Biochemist: The target is an RNA-binding protein from Ramlibacter: MKHFELTKDMTNIRGQFYPTGHILLMLPDAGAAEAAGRALVDAGLADADIQLITPEVMLGQVVRTIGDSGATLPSPGTEADTVRRFAQYASQGHHALLVRAPDSDDSERVMHALRGHPVAHAQKYRMLVIEDLA

The starting minibinder is: DDRPYRLAEGTALEVARELLAPPPERVERLVREFERTGSPAEARRNPGRAVSESLEFARIMQRALREHPDIDPEFRRVVGEDLALLIDAARRQ

Structural biologist: Every structure here, and every gain, loss or tie, is computed rather than measured.

Biochemist: The first trial makes binder mutations A12M and L86V. A12 only grazes target L128, while L86 rests on target V129. Does the variant lose predicted affinity?

Structural biologist: Yes, a great deal. M12 now presses on L128, but V86 hardly reaches V129. Crowding at 12 or lost packing at 86 could be responsible.

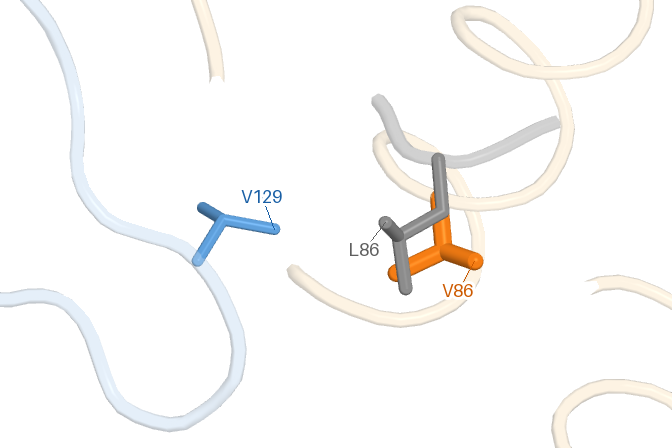
L86V beside target V129, with the old side chain gray, the new one orange and target residues blue. In every panel, a dashed line is a polar contact in that particular model; the text counts only contacts that most of the models share.

Biochemist: Next is L55R, in binder helix 4, where leucine has no lasting target contact. Is modelled binding tighter or looser than for the running best?

Structural biologist: Tighter, so L55R is kept. Arginine makes no lasting contact either, but binder Y5, V15 and P40 gain packing against target V129, M127 and D81, respectively. The effect is presumably indirect.

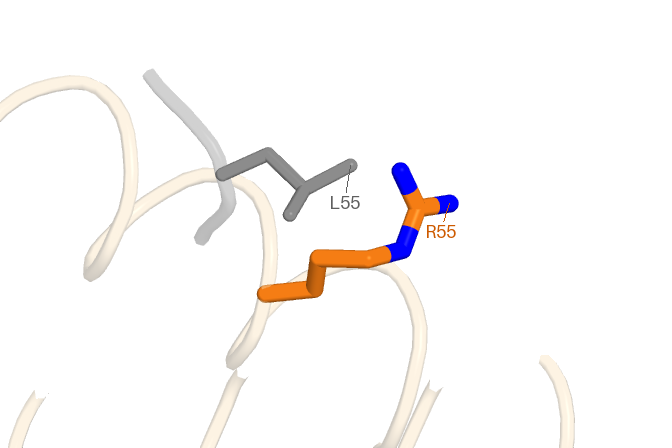
L55R, with no target residue close enough to draw.

Biochemist: V27L and F34L change helix 2 residues that don't steadily engage the target. Is this predicted to be a stronger binder?

Structural biologist: Yes, stronger, and both carry forward. Neither leucine engages the target, and the new V15 and P40 contacts disappear, so the contacts don't explain the gain.

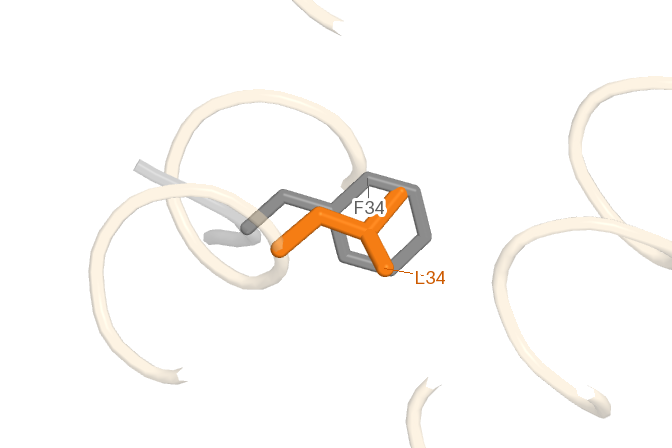
F34L, with no target residue within drawing range.

Biochemist: Now V15Y with E35I. V15 lies against target L128, while E35 forms a salt bridge with target R14 and touches target P76. Should this pair be avoided?

Structural biologist: Yes, predicted binding drops sharply. Y15 keeps L128 and adds target M127, but I35 only skims the loop around P76. Losing the salt bridge may matter, though this trial cannot separate the mutations.

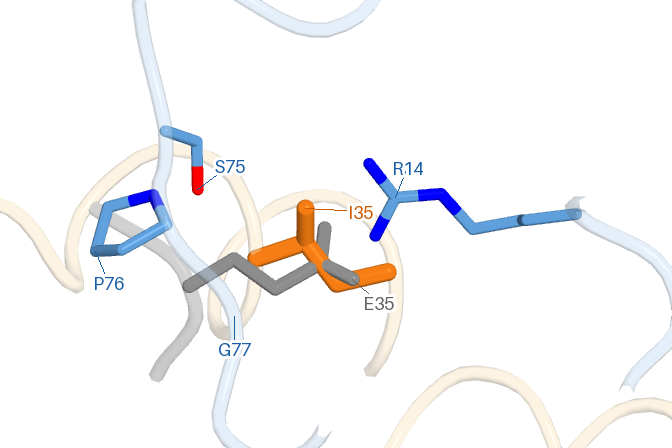
E35I with target R14, S75, P76 and G77.

Biochemist: P4 shares a backbone hydrogen bond with target D132. E9 touches target G77, hydrogen-bonds to target T78 and sits near the like-charged target E79. What do P4R and E9Y together do to binding?

Structural biologist: Predicted binding is about unchanged, and neither is kept. R4 adds a salt bridge to target E131. Y9 loses the T78 bonds but still covers G77, and relief of charge repulsion may offset that loss.

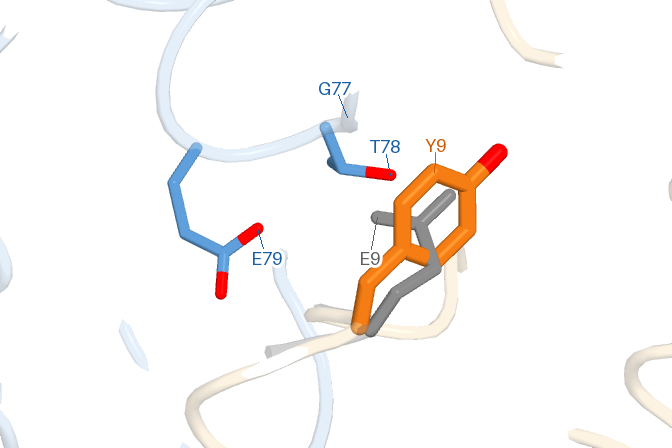
E9Y with target G77, T78 and E79.

Biochemist: F75, in binder helix 5, leans on target M127. Suppose F75V were present. Would the binder be poorer?

Structural biologist: No, it is predicted to be better, and F75V joins the running best. V75 has no stable target contact, while binder M61 now meets target L128. Removing the ring may let the helices settle differently against that loop.

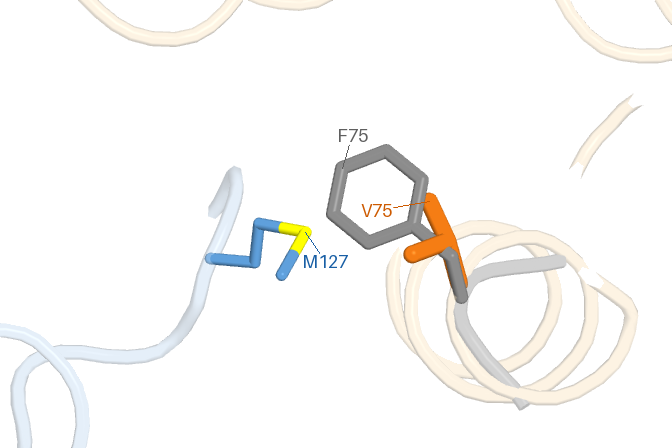
F75V with target M127.

Biochemist: L7, on the binder's strand, hydrogen-bonds through its backbone to target T78. Does L7Y lose affinity?

Structural biologist: Yes, computed affinity falls steeply. The backbone bond survives, but binder Y5, A12 and E35 lose packing on target V129, L128 and P76. The larger ring probably disturbs how its neighbours sit.

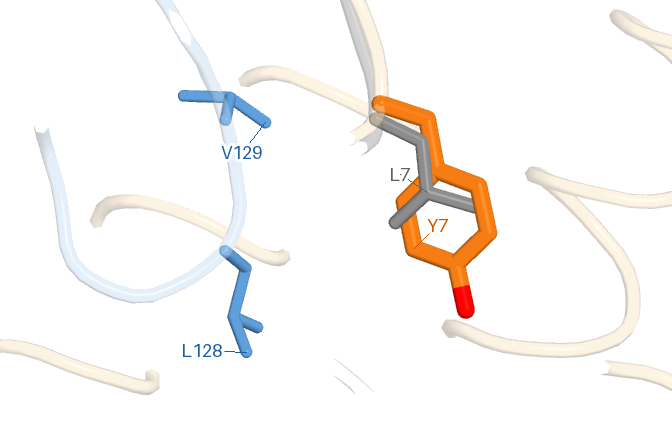
L7Y with target L128 and V129.

Biochemist: D82 nestles against the target, forming a salt bridge with its R126 and hydrogen bonds to the backbone of its M127 and L128. Does D82N bind more tightly or more loosely?

Structural biologist: Far more loosely, in the prediction. N82 holds no persistent contact, and the binder shifts position. A carboxylate can pair with arginine while accepting backbone hydrogen bonds, a double role the neutral amide apparently cannot fill.

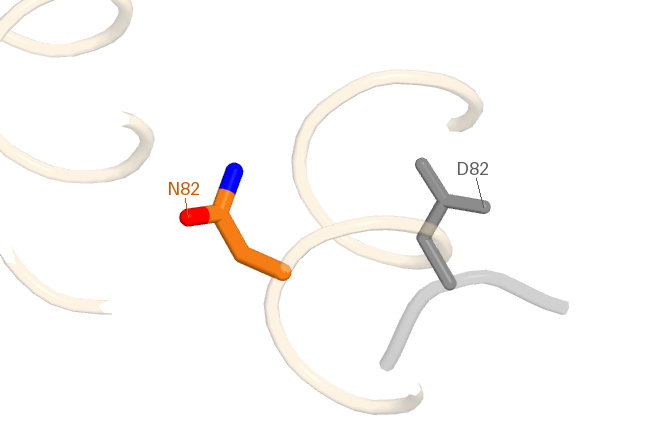
D82N, with the old binder laid onto the new pose and no target residue near enough to draw.

Biochemist: V15K replaces the valine lying against target L128. Is that a stronger binder?

Structural biologist: No, it is expected to bind about as well, so valine stays. K15 touches target M127 and L128, probably through its hydrocarbon stem, while binder E81 loses its salt bridge to target R126.

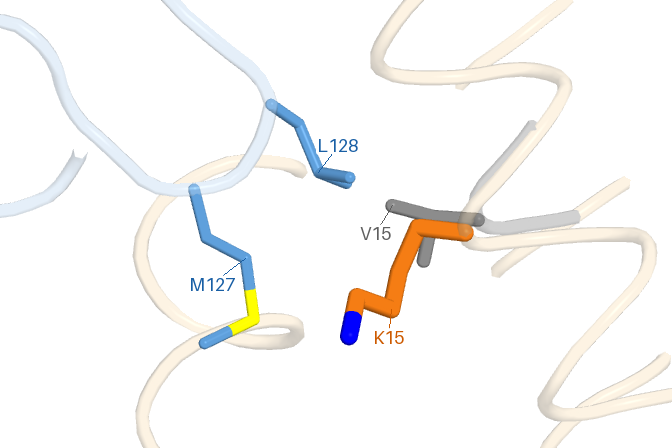
V15K with target M127 and L128.

Biochemist: A8 sits against target Y18 and E79, with a backbone bond to target L128. L85 lies along target R126. Should A8M with L85Y be avoided?

Structural biologist: Yes, modelled binding is much weaker. Y85 still meets R126 and M8 additionally reaches target T78 and I130, but binder L7 loses its backbone bond to T78. Methionine may wedge the strand away, although either mutation could be responsible.

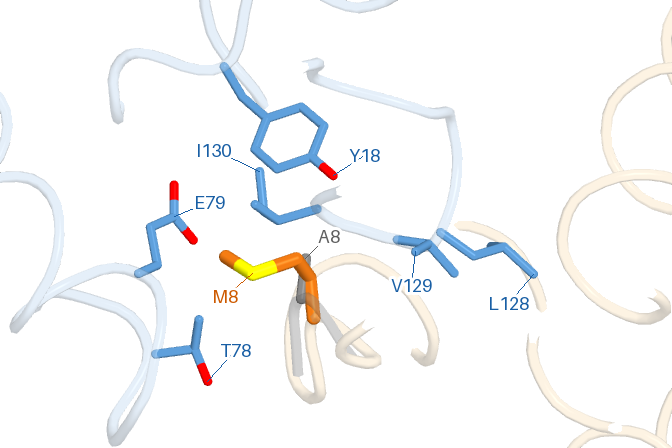
A8M with target Y18, T78, E79, L128, V129 and I130.

Biochemist: What consequence does P4R have alone, where proline's backbone bonds to target D132?

Structural biologist: Essentially none for predicted binding, so proline stays. R4 keeps that bond and again pairs with target E131, perhaps too exposed to water to add much. This suggests E9Y is roughly neutral too.

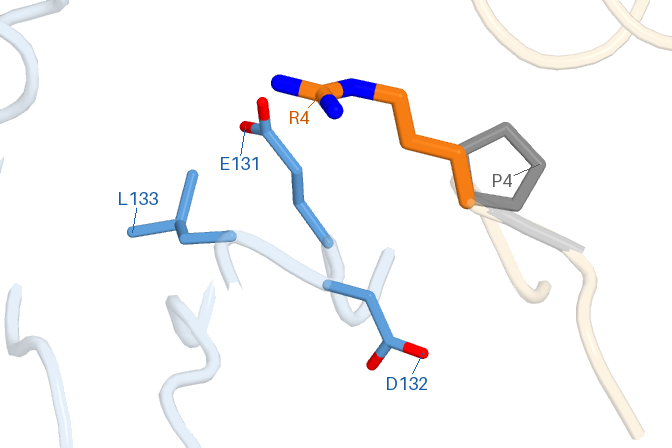
P4R with target E131, D132 and L133.

Biochemist: Suppose E9D and L86F were present, changing the glutamate on target G77 and T78 and the leucine on target V129. Would the binder be poorer?

Structural biologist: Yes, predicted to be far poorer. Both new side chains only brush their former partners. Aspartate may be too short and phenylalanine awkwardly shaped, but neither effect is isolated.

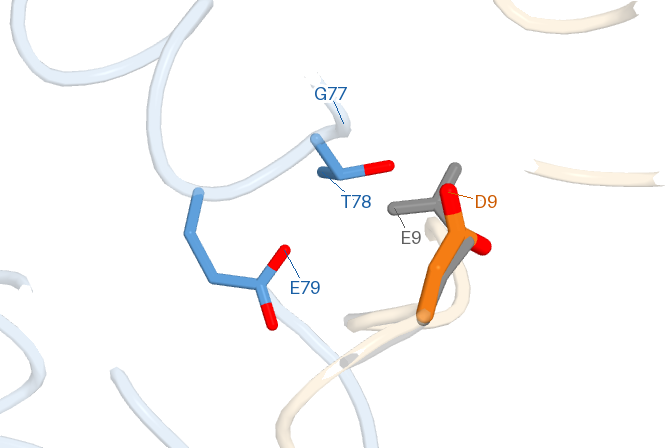
E9D with target G77, T78 and E79.

Biochemist: E35S changes the glutamate that pairs with target R14 and touches target P76. Does it lose affinity?

Structural biologist: Yes, the predicted loss is large. S35 makes a backbone hydrogen bond to target T78, while binder E9 gives up its T78 hydrogen bonds and pairs with R14 instead. Alongside the E35I trial, this suggests R14 is best served by an acid at 35.

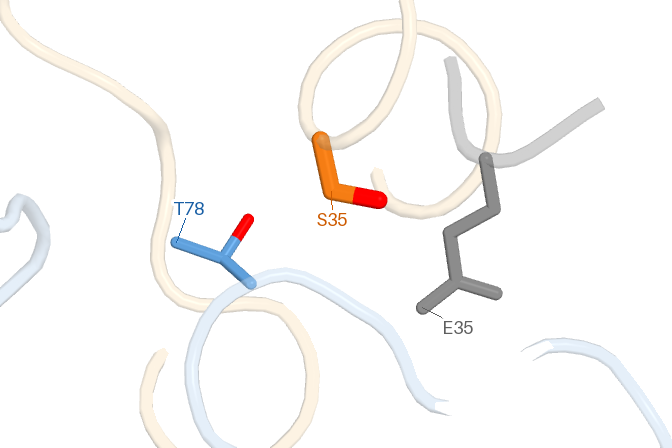
E35S with target T78, the old binder laid onto the new pose.

Biochemist: E9K reverses the charge of the residue touching target G77 and T78, near target E79. Is binding tighter or looser?

Structural biologist: Looser, as modelled. K9 scarcely reaches T78 or E79, despite the complementary charge. Glutamate and tyrosine both lie against G77, whereas lysine and aspartate don't, so fit may matter more than charge here.

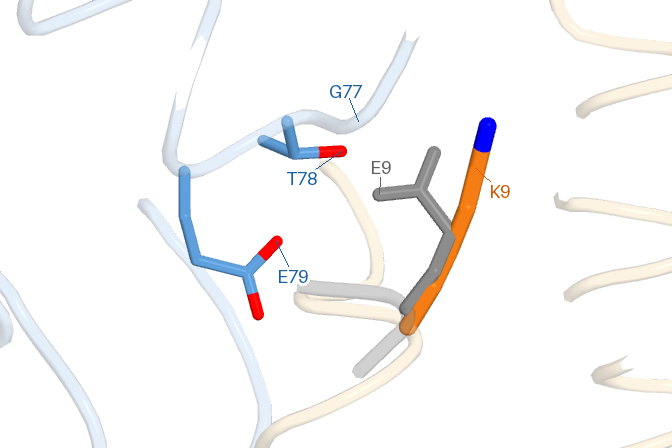
E9K with target G77, T78 and E79.

Biochemist: R6 touches target T78, pairs backbones with target I130 and forms a salt bridge with target D132. Is R6G a stronger binder?

Structural biologist: No, it is predicted to be weaker. Only the backbone bond remains. The lost side-chain contacts are a likely cause, and glycine may also loosen the strand.

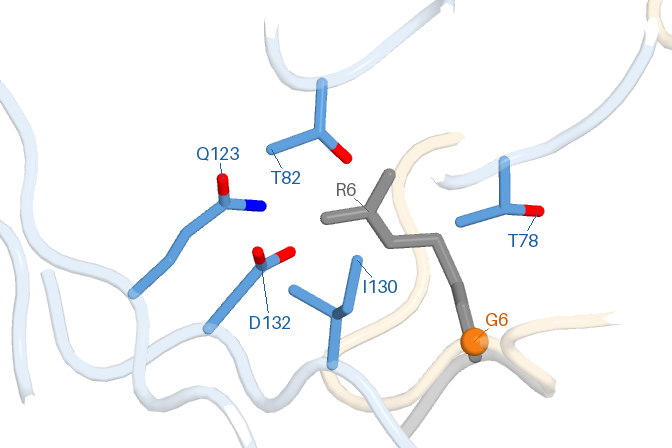
R6G with target T78, T82, Q123, I130 and D132.

Biochemist: E14, in binder helix 1, rests on target N12 and I13 and hydrogen-bonds to the backbone of target I13 and R14. Should E14Y be avoided?

Structural biologist: Yes, computed binding drops greatly. Y14 retains only the packing against I13. This loop's backbone seems to suit a carboxylate, which a ring cannot replace.

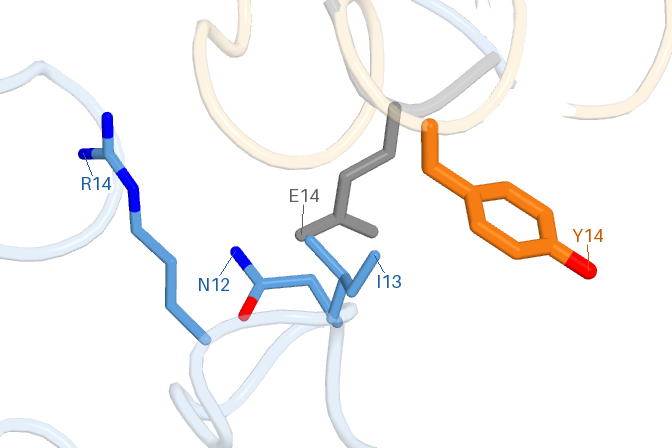
E14Y with target N12, I13 and R14.

Biochemist: F57, in binder helix 4, has no regular target contact, and L85 lies along target R126. What consequence do F57R and L85A have together?

Structural biologist: Predicted binding becomes much weaker. R57 gains no regular contact, A85 hardly reaches R126, and binder E9 loses its hydrogen bonds to target T78. Lost packing or a disturbed binder core could each contribute.

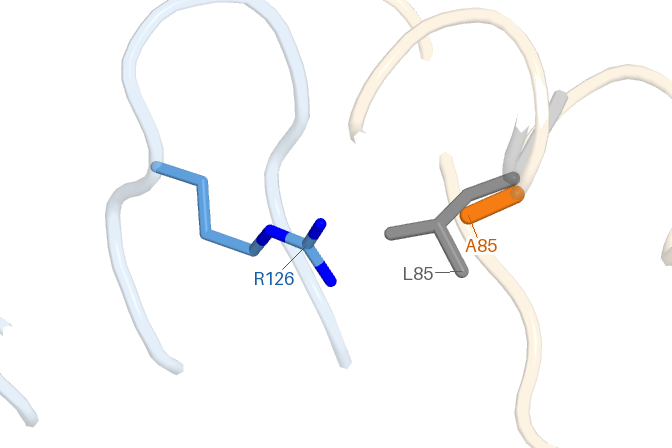
L85A with target R126.

Biochemist: In the running best, A12 tucks against target L128. Suppose A12W were present. Would the binder be poorer?

Structural biologist: Yes, much poorer by prediction. W12 touches L128 and hydrogen-bonds to its backbone, but binder A8 and E9 lose contacts along target G77 to E79. As may happen with A12M, the bulk seems to displace neighbouring residues.

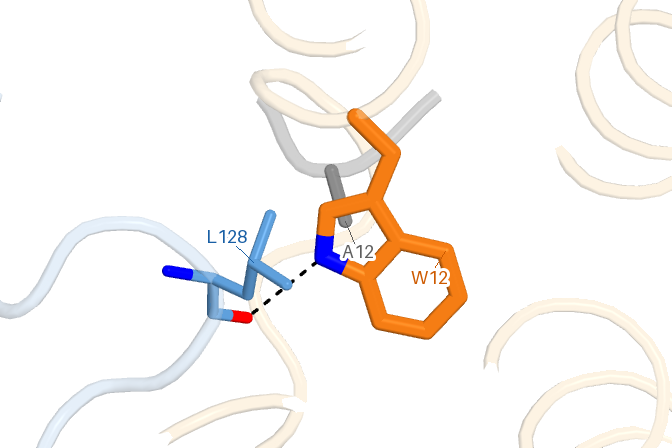
A12W with target L128.

Biochemist: Which design is best overall?

Structural biologist: The one carrying V27L, F34L, L55R and F75V. It has a confidently modelled interface and is predicted to bind far better than the start: DDRPYRLAEGTALEVARELLAPPPERLERLVRELERTGSPAEARRNPGRAVSESREFARIMQRALREHPDIDPEVRRVVGEDLALLIDAARRQ

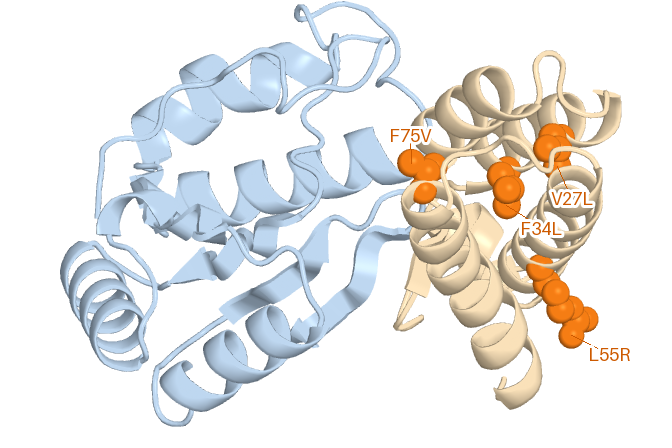
The final complex, with the target pale blue, the binder pale orange and side chains that differ from the start as orange spheres.

Biochemist: What does this target want from a binder?

Structural biologist: The predictions favor backbone pairing between binder residues 4 to 8 and target L128 to D132, with arginine at 6 reaching D132. They also favor acids at specific sites: aspartate at 82 for target R126 and the adjoining backbone, glutamate at 35 for target R14, and glutamate at 14 for the backbone of target I13 and R14. Position 9 appears to need a side chain that covers target G77, such as glutamate or tyrosine.

Nonpolar binder residues surround target M127, L128 and V129, though position 15 tolerates lysine. Alanine at 8 and leucine at 85 and 86 look worth keeping, on the evidence of paired mutations only. The predictions disfavor removing the acids at 14, 35 and 82, placing glycine at 6 or lysine at 9, and adding bulk at 7 or 12. All the retained side chains lack steady target contacts, so the predictions favor preserving the interface's polar anchors while adjusting the helices behind them.